The starting design is a 68-residue minibinder with two helices, and it has no reliably predicted position on its target, a VOC domain-containing protein. All structures and binding outcomes described here are computed, and none was measured experimentally.

Target sequence: MELGAFSVSLTVKDINKSKAFYENLGFQSFGGDPEQHWLIMKNGSCVIGLFQGMFEQNILTFNPGWNQEAENMDWFTDVRDLQKQLKEKGIKILSEADEAGEGPESFTIEDPDGNPILIDQHR

Starting design: QKGEKESKLKLILMIFDAVMSVLFREFEKIAEKGDDDDDDEEKLRKIIDRAVKIKDSFVENLIRILNQ

The two are predicted to dock like this:
């Protein structure tokens, strides 16, 4: 099973402190605005988002059909098929994709510890 | 170059939808319990206000990327 591109959205208490920390790990600012309390940082293929005061749980995101550069892949499993496969494995879908049709759709799941995971197809 | 801007916009979209999905899920939880409690109405307004602020910030950032 291939889920596509991966990123993590981190809740932070002080975005400027967090920015400085991740810069020491070789991350560079890529988008966003720390004065507006969000920032996207990238280190090679590693993508993280920093968000101050916007949500309480860190979020894992997968993007079916995209590589880590958000470029369309030639072959991928559609988000609706992924949802069906996960249901067959007994995984509860929290916010379901509409299983009819084609194109962009999303669904959410939680891991056994309640960590939110978004499966978000943009193509 | 156009291709570089497009890639940057898509990567920002990867993160933006995660945030909006969490806010939408919070909204759905309150709406599903929807017993017309005044406390619930205030919670919904706060979620909407937060979502609007986040949306405005993302739009401003996207405009900056397009204008460089």
């Amino acid at each position: 099973m291939e889920l596509g591109a991966f990123s993590v959205s981190l809740t932070v208490k002080d975005i400027n402190k967090s920015k400085a920390f991740y810069e020491n790990l070789g991350f560079q600012s890529f988008g966003g605005d720390p004065e507006q309390h969000w920032l996207i940082m990238k280190n090679g293929s590693c993508v993280i988002g920093l968000f101050q005061g916007m949500f309480e749980q860190n979020i894992l995101t997968f993007n079916p059909g995209w590589n880590q550069e958000a470029e369309n892949m030639d072959w991928f499993t559609d988000v609706r098929d992924l949802q069906k496969q996960l249901k067959e494995k007994g995984i509860k879908i929290l916010s379901e994709a509409d299983e009819a049709g084609e194109g962009p759709e999303s669904f959410t799941i939680e891991d056994p510890d309640g960590n939110p995971i978004l499966i978000d197809q943009h193509r | 170059q156009k291709g570089e801007k497009e890639s940057k916009l898509k990567l920002i979209l990867m993160i933006f939808d995660a945030v909006m999905s969490v806010l939408f899920r919070e909204f759905e939880k309150i709406a599903e319990k929807g017993d017309d409690d005044d406390d619930d109405e205030e919670k919904l307004r706060k979620i909407i206000d937060r979502a609007v602020k986040i949306k405005d910030s993302f739009v401003e950032n996207l405009i900056r990327i397009l204008n460089q």

Each step makes substitutions in the reference, the best binder so far, which is initially the starting design. Target residues are labelled as such, and all others belong to the binder.

Step 1 builds the K10I/E60R variant from the reference, and it is predicted to be the weaker binder. Helix 1 loses a positive charge and helix 2 has a charge reversed. Neither design can be placed on the target with confidence, so contacts cannot explain the decline. The pair is dropped.

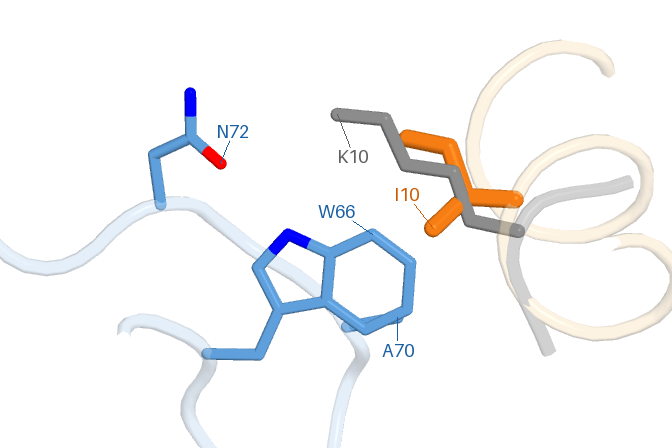
K10I is shown with the old side chain in gray, the new one in orange, and target residues W66, A70 and N72 in blue. These views use one predicted model apiece and draw its polar contacts as dashes; the text goes by what most predictions agree on, which may be fewer bonds.

In step 2, R25H with E60R has essentially no effect on predicted binding and is not kept. The binder's position remains uncertain. Since E60R appears in both steps, the earlier decline may reflect K10I, although neither was tested alone.

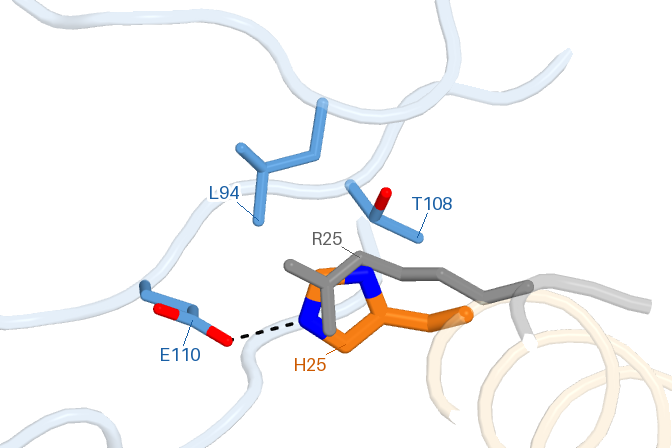
R25H is shown with target L94, T108 and E110.

With L13V and A18E, the step 3 binder should bind about as avidly as the reference. In this model, E18 on helix 1 hydrogen-bonds to target strand residues S9 and T61 and rests against target L118, while V13 only grazes target H122. These contacts bring no evident gain, and the reference stands.

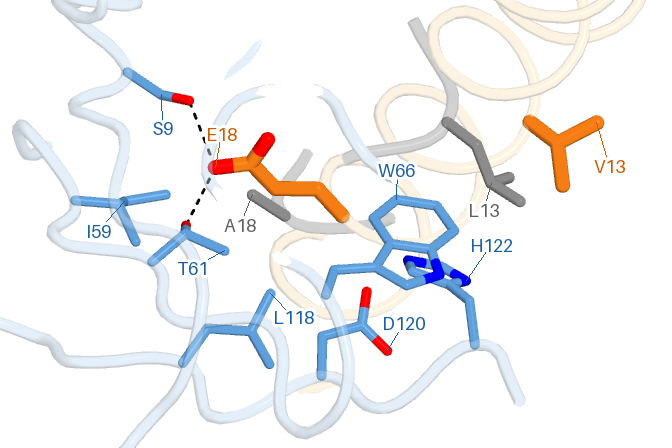
A18E and L13V are shown with target residues including S9, T61, L118 and H122.

Step 4 introduces L11Y and V22M, giving a stronger predicted binder. Helix 1 now has a defined position. Y11 lies against target F30, K42, V47 and E69, and hydrogen-bonds to target K42 and the backbone of target Q68. M22 nestles among target F55, Q57, I59 and P116. A ring with a polar tip and a flexible nonpolar chain plausibly anchor separate parts of the helix, and both are carried forward.

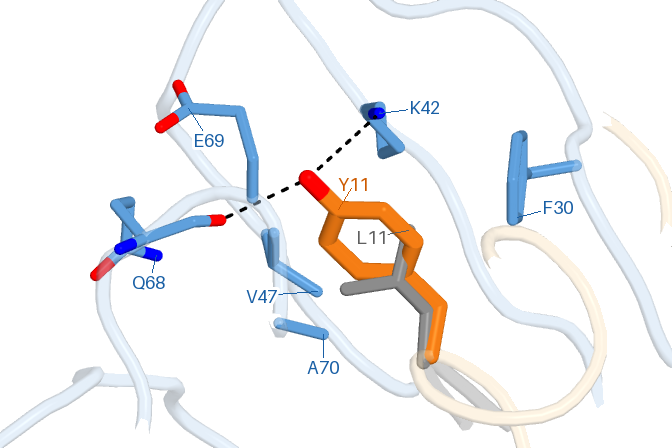
L11Y is shown with target F30, K42, V47, Q68, E69 and A70.

In step 5, M14F with E26F is computed to be strongly unfavorable. In the reference, M14 contacts target S7 and W66, and E26 only brushes target M54 and F55. With two rigid rings in their place, the binder loses its defined position. Crowding is possible, but the cause cannot be assigned, and both are discarded.

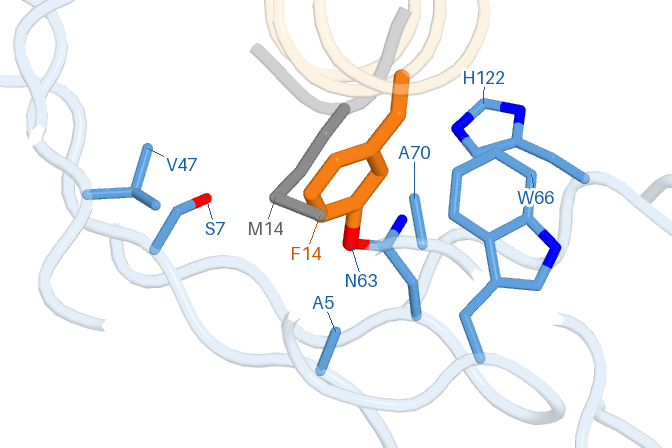
M14F is shown with target residues including S7, N63, W66 and H122.

The step 6 binder, with K10R and I54F, should bind more avidly than the reference and replaces it. R10 keeps the lysine's packing against target W66 and A70 and its bond to the latter's backbone, and adds a hydrogen bond to target N72. On helix 2, F54 extends the contact with target W38 and M54 to target F51. Arginine's extra donors and the larger nonpolar surface may both help, although M14 loses touch with target S7.

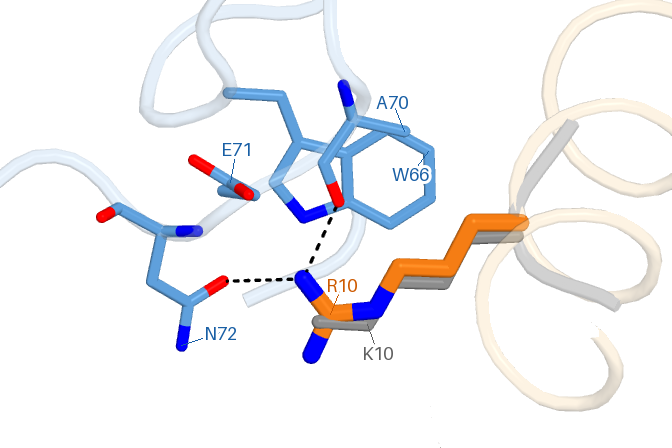
K10R is shown with target W66, A70, E71 and N72.

The M22F/R25Y variant of step 7 is modelled as the weaker binder and is set aside. F22 meets the same target residues as the methionine. R25 had a hydrogen bond to target Q57 and a salt bridge with target E110, whereas Y25 hydrogen-bonds to that glutamate and leans on target L94. Losing the charge pair is a likely cost, though the stiffer F22 could contribute.

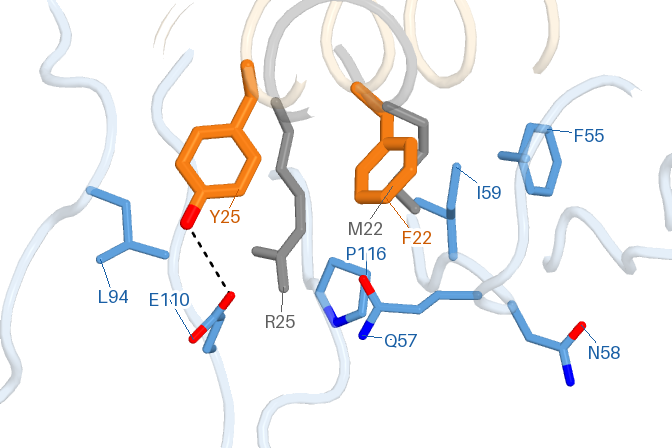
M22F and R25Y are shown with target residues including F55, Q57, L94 and E110.

In step 8, S7A with R50K is favorable for predicted binding, and both enter the reference. A7 lightly touches target F30 and E69, where serine had no lasting contact, and alanine generally favors a helix. K50 preserves the packing and backbone hydrogen bond at target M54 and also bonds to the backbone of target G53, suggesting that its amine suits this loop. Elsewhere packing is traded: I12 gains target W38, for example, while F54 loses target F51.

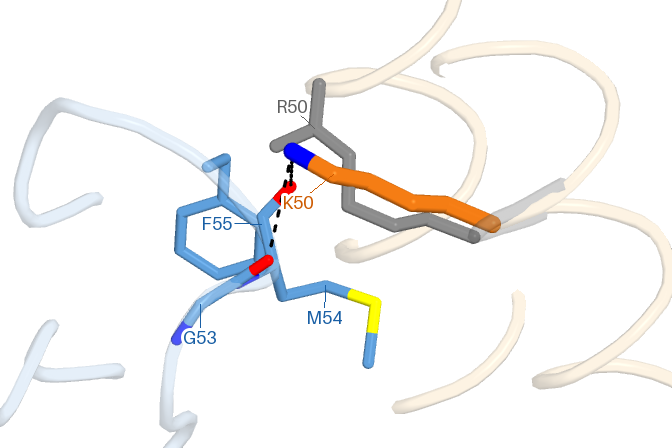
R50K is shown with target G53, M54 and F55.

With K8R and I15T, the step 9 binder is expected to bind more avidly, and it becomes the reference. R8 still lies against target F30 and now hydrogen-bonds to its backbone. The smaller T15 retains the contacts with target W38, I40 and F51. Y11 gains a hydrogen bond to target Q68, and the new bonds may outweigh the loss of S21 packing at target L118 and of the K50 bond to target M54.

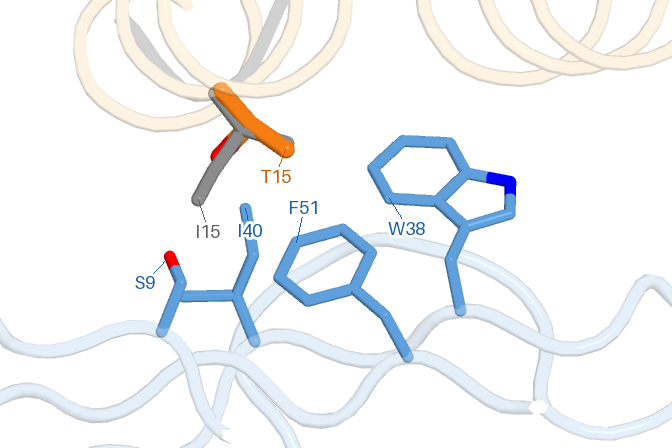
I15T is shown with target S9, W38, I40 and F51.

Step 10 makes R8Y and R10H, giving a much weaker predicted binder that is not retained. Both rings preserve the local packing, but Y8 lacks the bond to the backbone of target F30. H10 still bonds to the backbone of target A70 but not to target N72, and Y11 exchanges a bond to target Q68 for one to target K42. Arginine's reach and donor groups appear to matter at one or both positions.

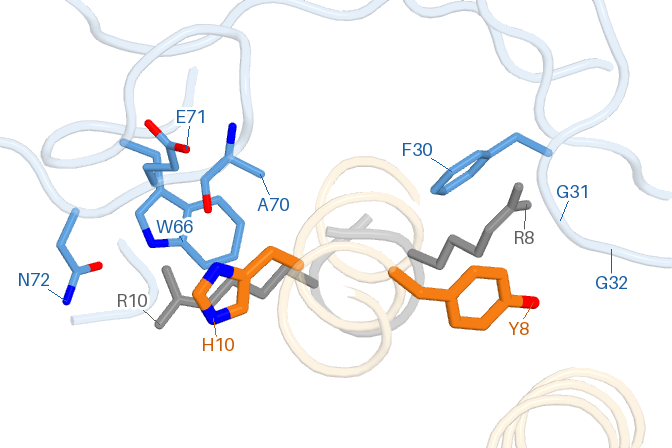
R10H and R8Y are shown with target residues including F30, W66, A70 and N72.

In step 11, E4S with D17P is predicted to be unfavorable and is dropped. Position 4 only skims target F30 in either form. P17 removes a negative charge close to target D120, which might help, but proline lacks the backbone hydrogen needed within a helix and may distort helix 1. On helix 2, S57 and E60 also lose their hydrogen bonds to target Q36.

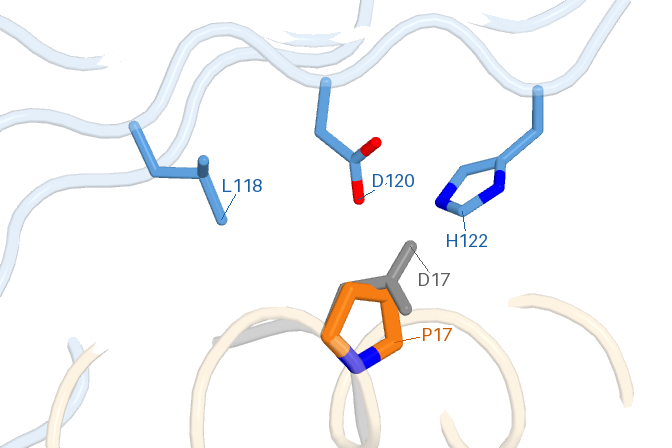
D17P is shown with target L118, D120 and H122.

The step 12 binder, with R8L and K50Y, should bind far less avidly than the reference. L8 and Y50 stay in contact with target F30 and M54, respectively, but the hydrogen bonds to the target backbone at F30 and G53 disappear. Y11 again loses a bond to target Q68. Packing alone seems a poor replacement for these polar contacts, and the pair is rejected.

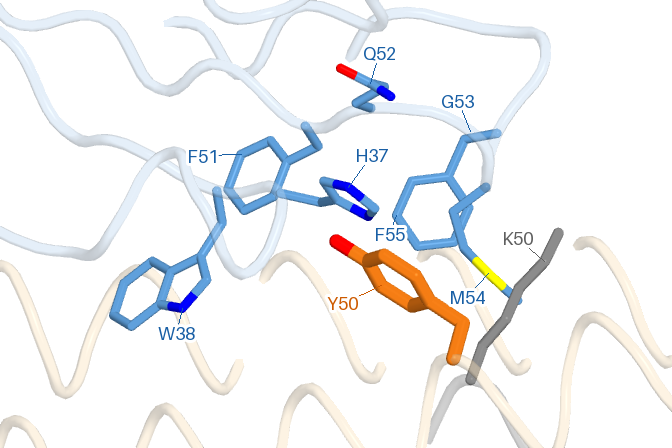
K50Y is shown with target residues including G53, M54 and F55.

Built from the same reference, the I12T/F54Y variant of step 13 is predicted to be neither clearly stronger nor weaker. T12 gives up the isoleucine's packing against target G31 and W38 for glancing contacts, while Y54 remains against target W38 and M54. Both positions seem to tolerate a hydroxyl group, but neither substitution is adopted.

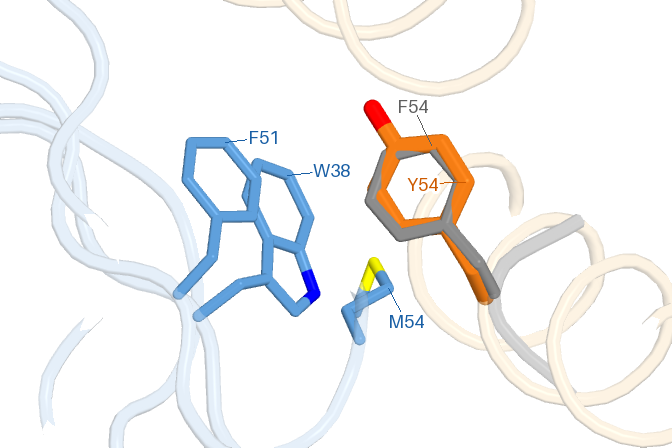
F54Y is shown with target W38, F51 and M54.

In step 14, M14L with F58V is computed to be favorable, and both are kept. M14 touched target T61, whereas L14 sits among target N63, W66 and H122. V58 settles against target W38, which the phenylalanine scarcely met. F54 also regains target F51, and K50 recovers its bond to the backbone of target M54. The more compact side chains may let both helices seat better.

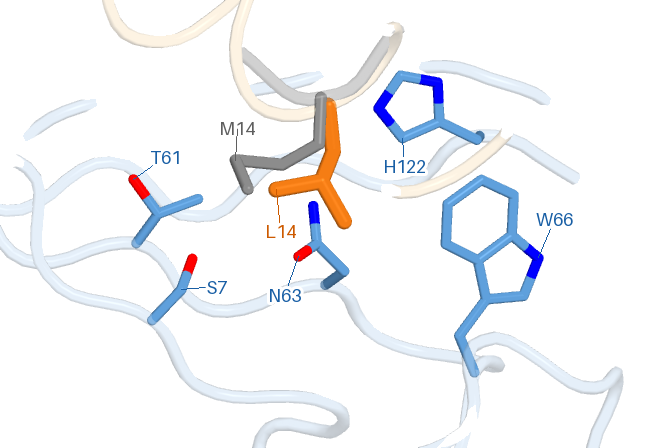
M14L is shown with target S7, T61, N63, W66 and H122.

With R25I and K50E, the step 15 binder should bind less avidly, so the reference stays. I25 makes no persistent contact, forfeiting the arginine's salt bridge with target E110, hydrogen bond to target Q57 and packing at target P116. The carboxylate of E50 cannot donate hydrogen bonds as lysine does, and the bonds to the target backbone at G53 and M54 vanish. Either loss could account for the decline.

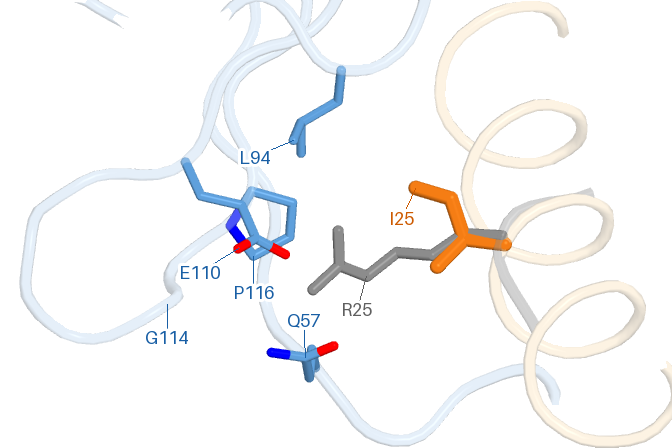
R25I is shown with target residues including Q57, E110 and P116.

Step 16 produces the G3K/I63E variant, modelled as about equal in binding strength to the reference. K3 forms a salt bridge with target E71 where glycine had no stable contact, and position 63 stays off the interface. A charge pair so near the chain end may be too exposed or mobile to add much. Neither substitution is kept.

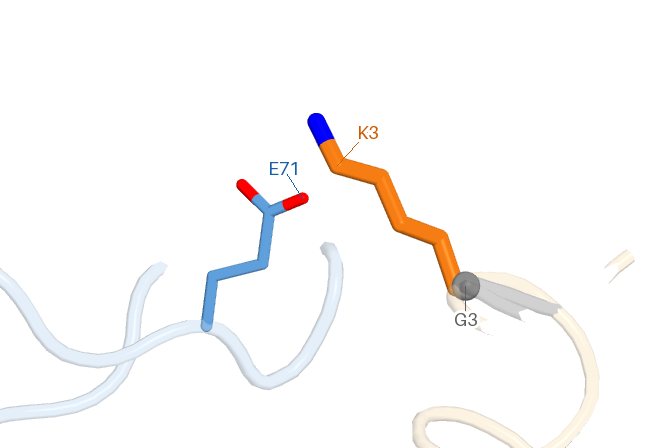
G3K is shown with target E71.

In step 17, L23F with E60K has no appreciable effect on predicted binding and is not carried forward. F23 contacts target M54 as leucine did, while V19 loses its contact with that residue. The hydrogen bonds from E60 and S57 to target Q36 are both lost, so they appear dispensable unless F23 compensates.

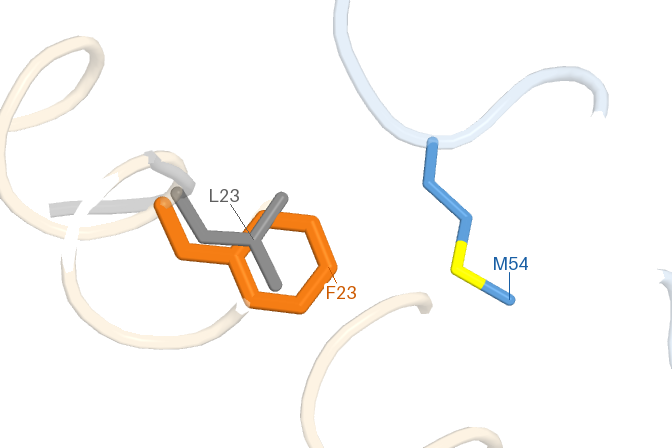
L23F is shown with target M54.

The step 18 binder, with Y11F and E60K, should bind less avidly than the reference and is discarded. F11 still lies against target F30, V47 and A70, but without the hydroxyl it makes no hydrogen bonds to target Q68. The bonds to target Q36 are lost again. Because E60K was tolerated in step 17, the missing hydroxyl is the likelier cause.

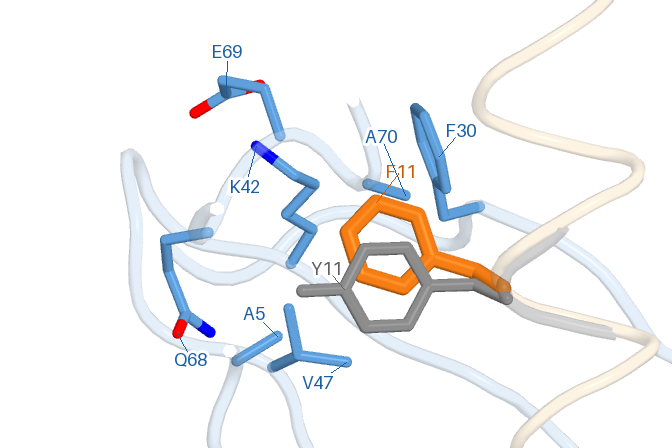
Y11F is shown with target residues including F30, V47, Q68 and A70.

Step 19 builds the S21T/L23F variant, which is predicted to bind about as strongly as the reference and does not replace it. Position 21 shifts its contact from target L118 to target I59. F23 again meets target M54, while V19 and K50 stop packing against it. The larger side chains seem to redistribute contact without improving it.

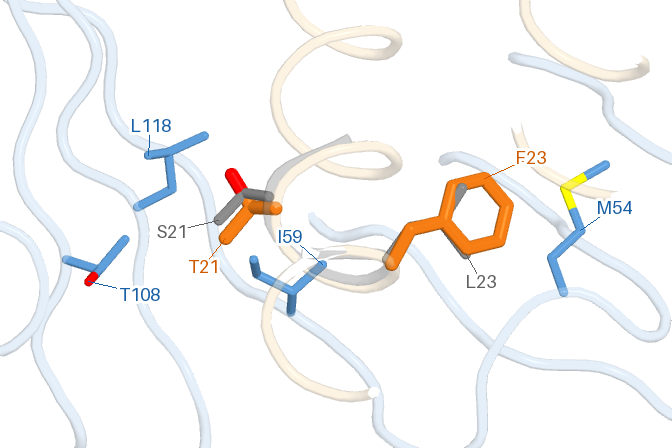
S21T and L23F are shown with target M54, I59, T108 and L118.

The best design overall is the reference from step 14, carrying S7A, K8R, K10R, L11Y, M14L, I15T, V22M, R50K, I54F and F58V. It is predicted to bind far better than the starting design, through a confidently modelled interface.

Final design: QKGEKEARLRYILLTFDAVMSMLFREFEKIAEKGDDDDDDEEKLRKIIDKAVKFKDSVVENLIRILNQ

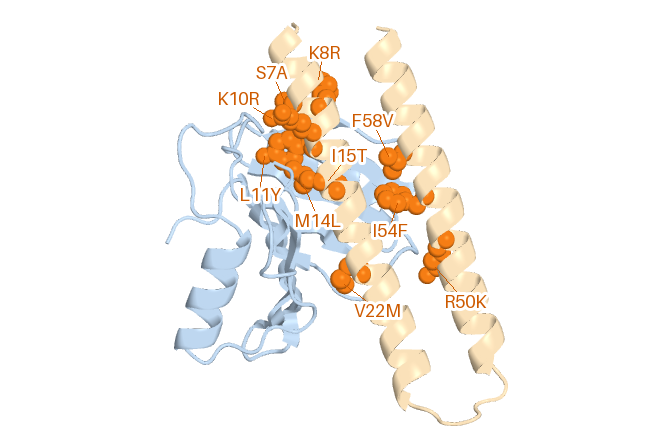
The final complex is shown with the target in pale blue, the binder in pale orange and the side chains that differ from the start as orange spheres.

Against this target, the predictions favor nonpolar packing on its strands and adjoining loops, bordered by hydrogen-bond donors. Because substitutions came in pairs, the preferences at single positions are inferences. On helix 1, they favor tyrosine at 11, with its ring against target F30 and V47 and its hydroxyl bonded to target Q68. Arginine suits position 8 for the backbone of target F30, position 10 for target A70 and N72, and position 25 for target Q57 and E110. Between these, leucine at 14 meets target W66, threonine suffices at 15 beside target I40 and F51, and methionine at 22 fits among target F55, I59 and P116.

On helix 2, the predictions favor lysine at 50 for the target backbone at G53 and M54, with an aromatic ring at 54 and a compact valine at 58 around target W38. Positions 3, 12, 21, 23, 60 and 63 appear more tolerant. The changes to avoid are those seen in the weaker predicted binders: replacing the long, positively charged donors at 8, 10, 25 or 50 with aromatic, aliphatic or acidic residues, removing the hydroxyl at 11, placing proline within helix 1, and introducing phenylalanine at 14 and 26 together.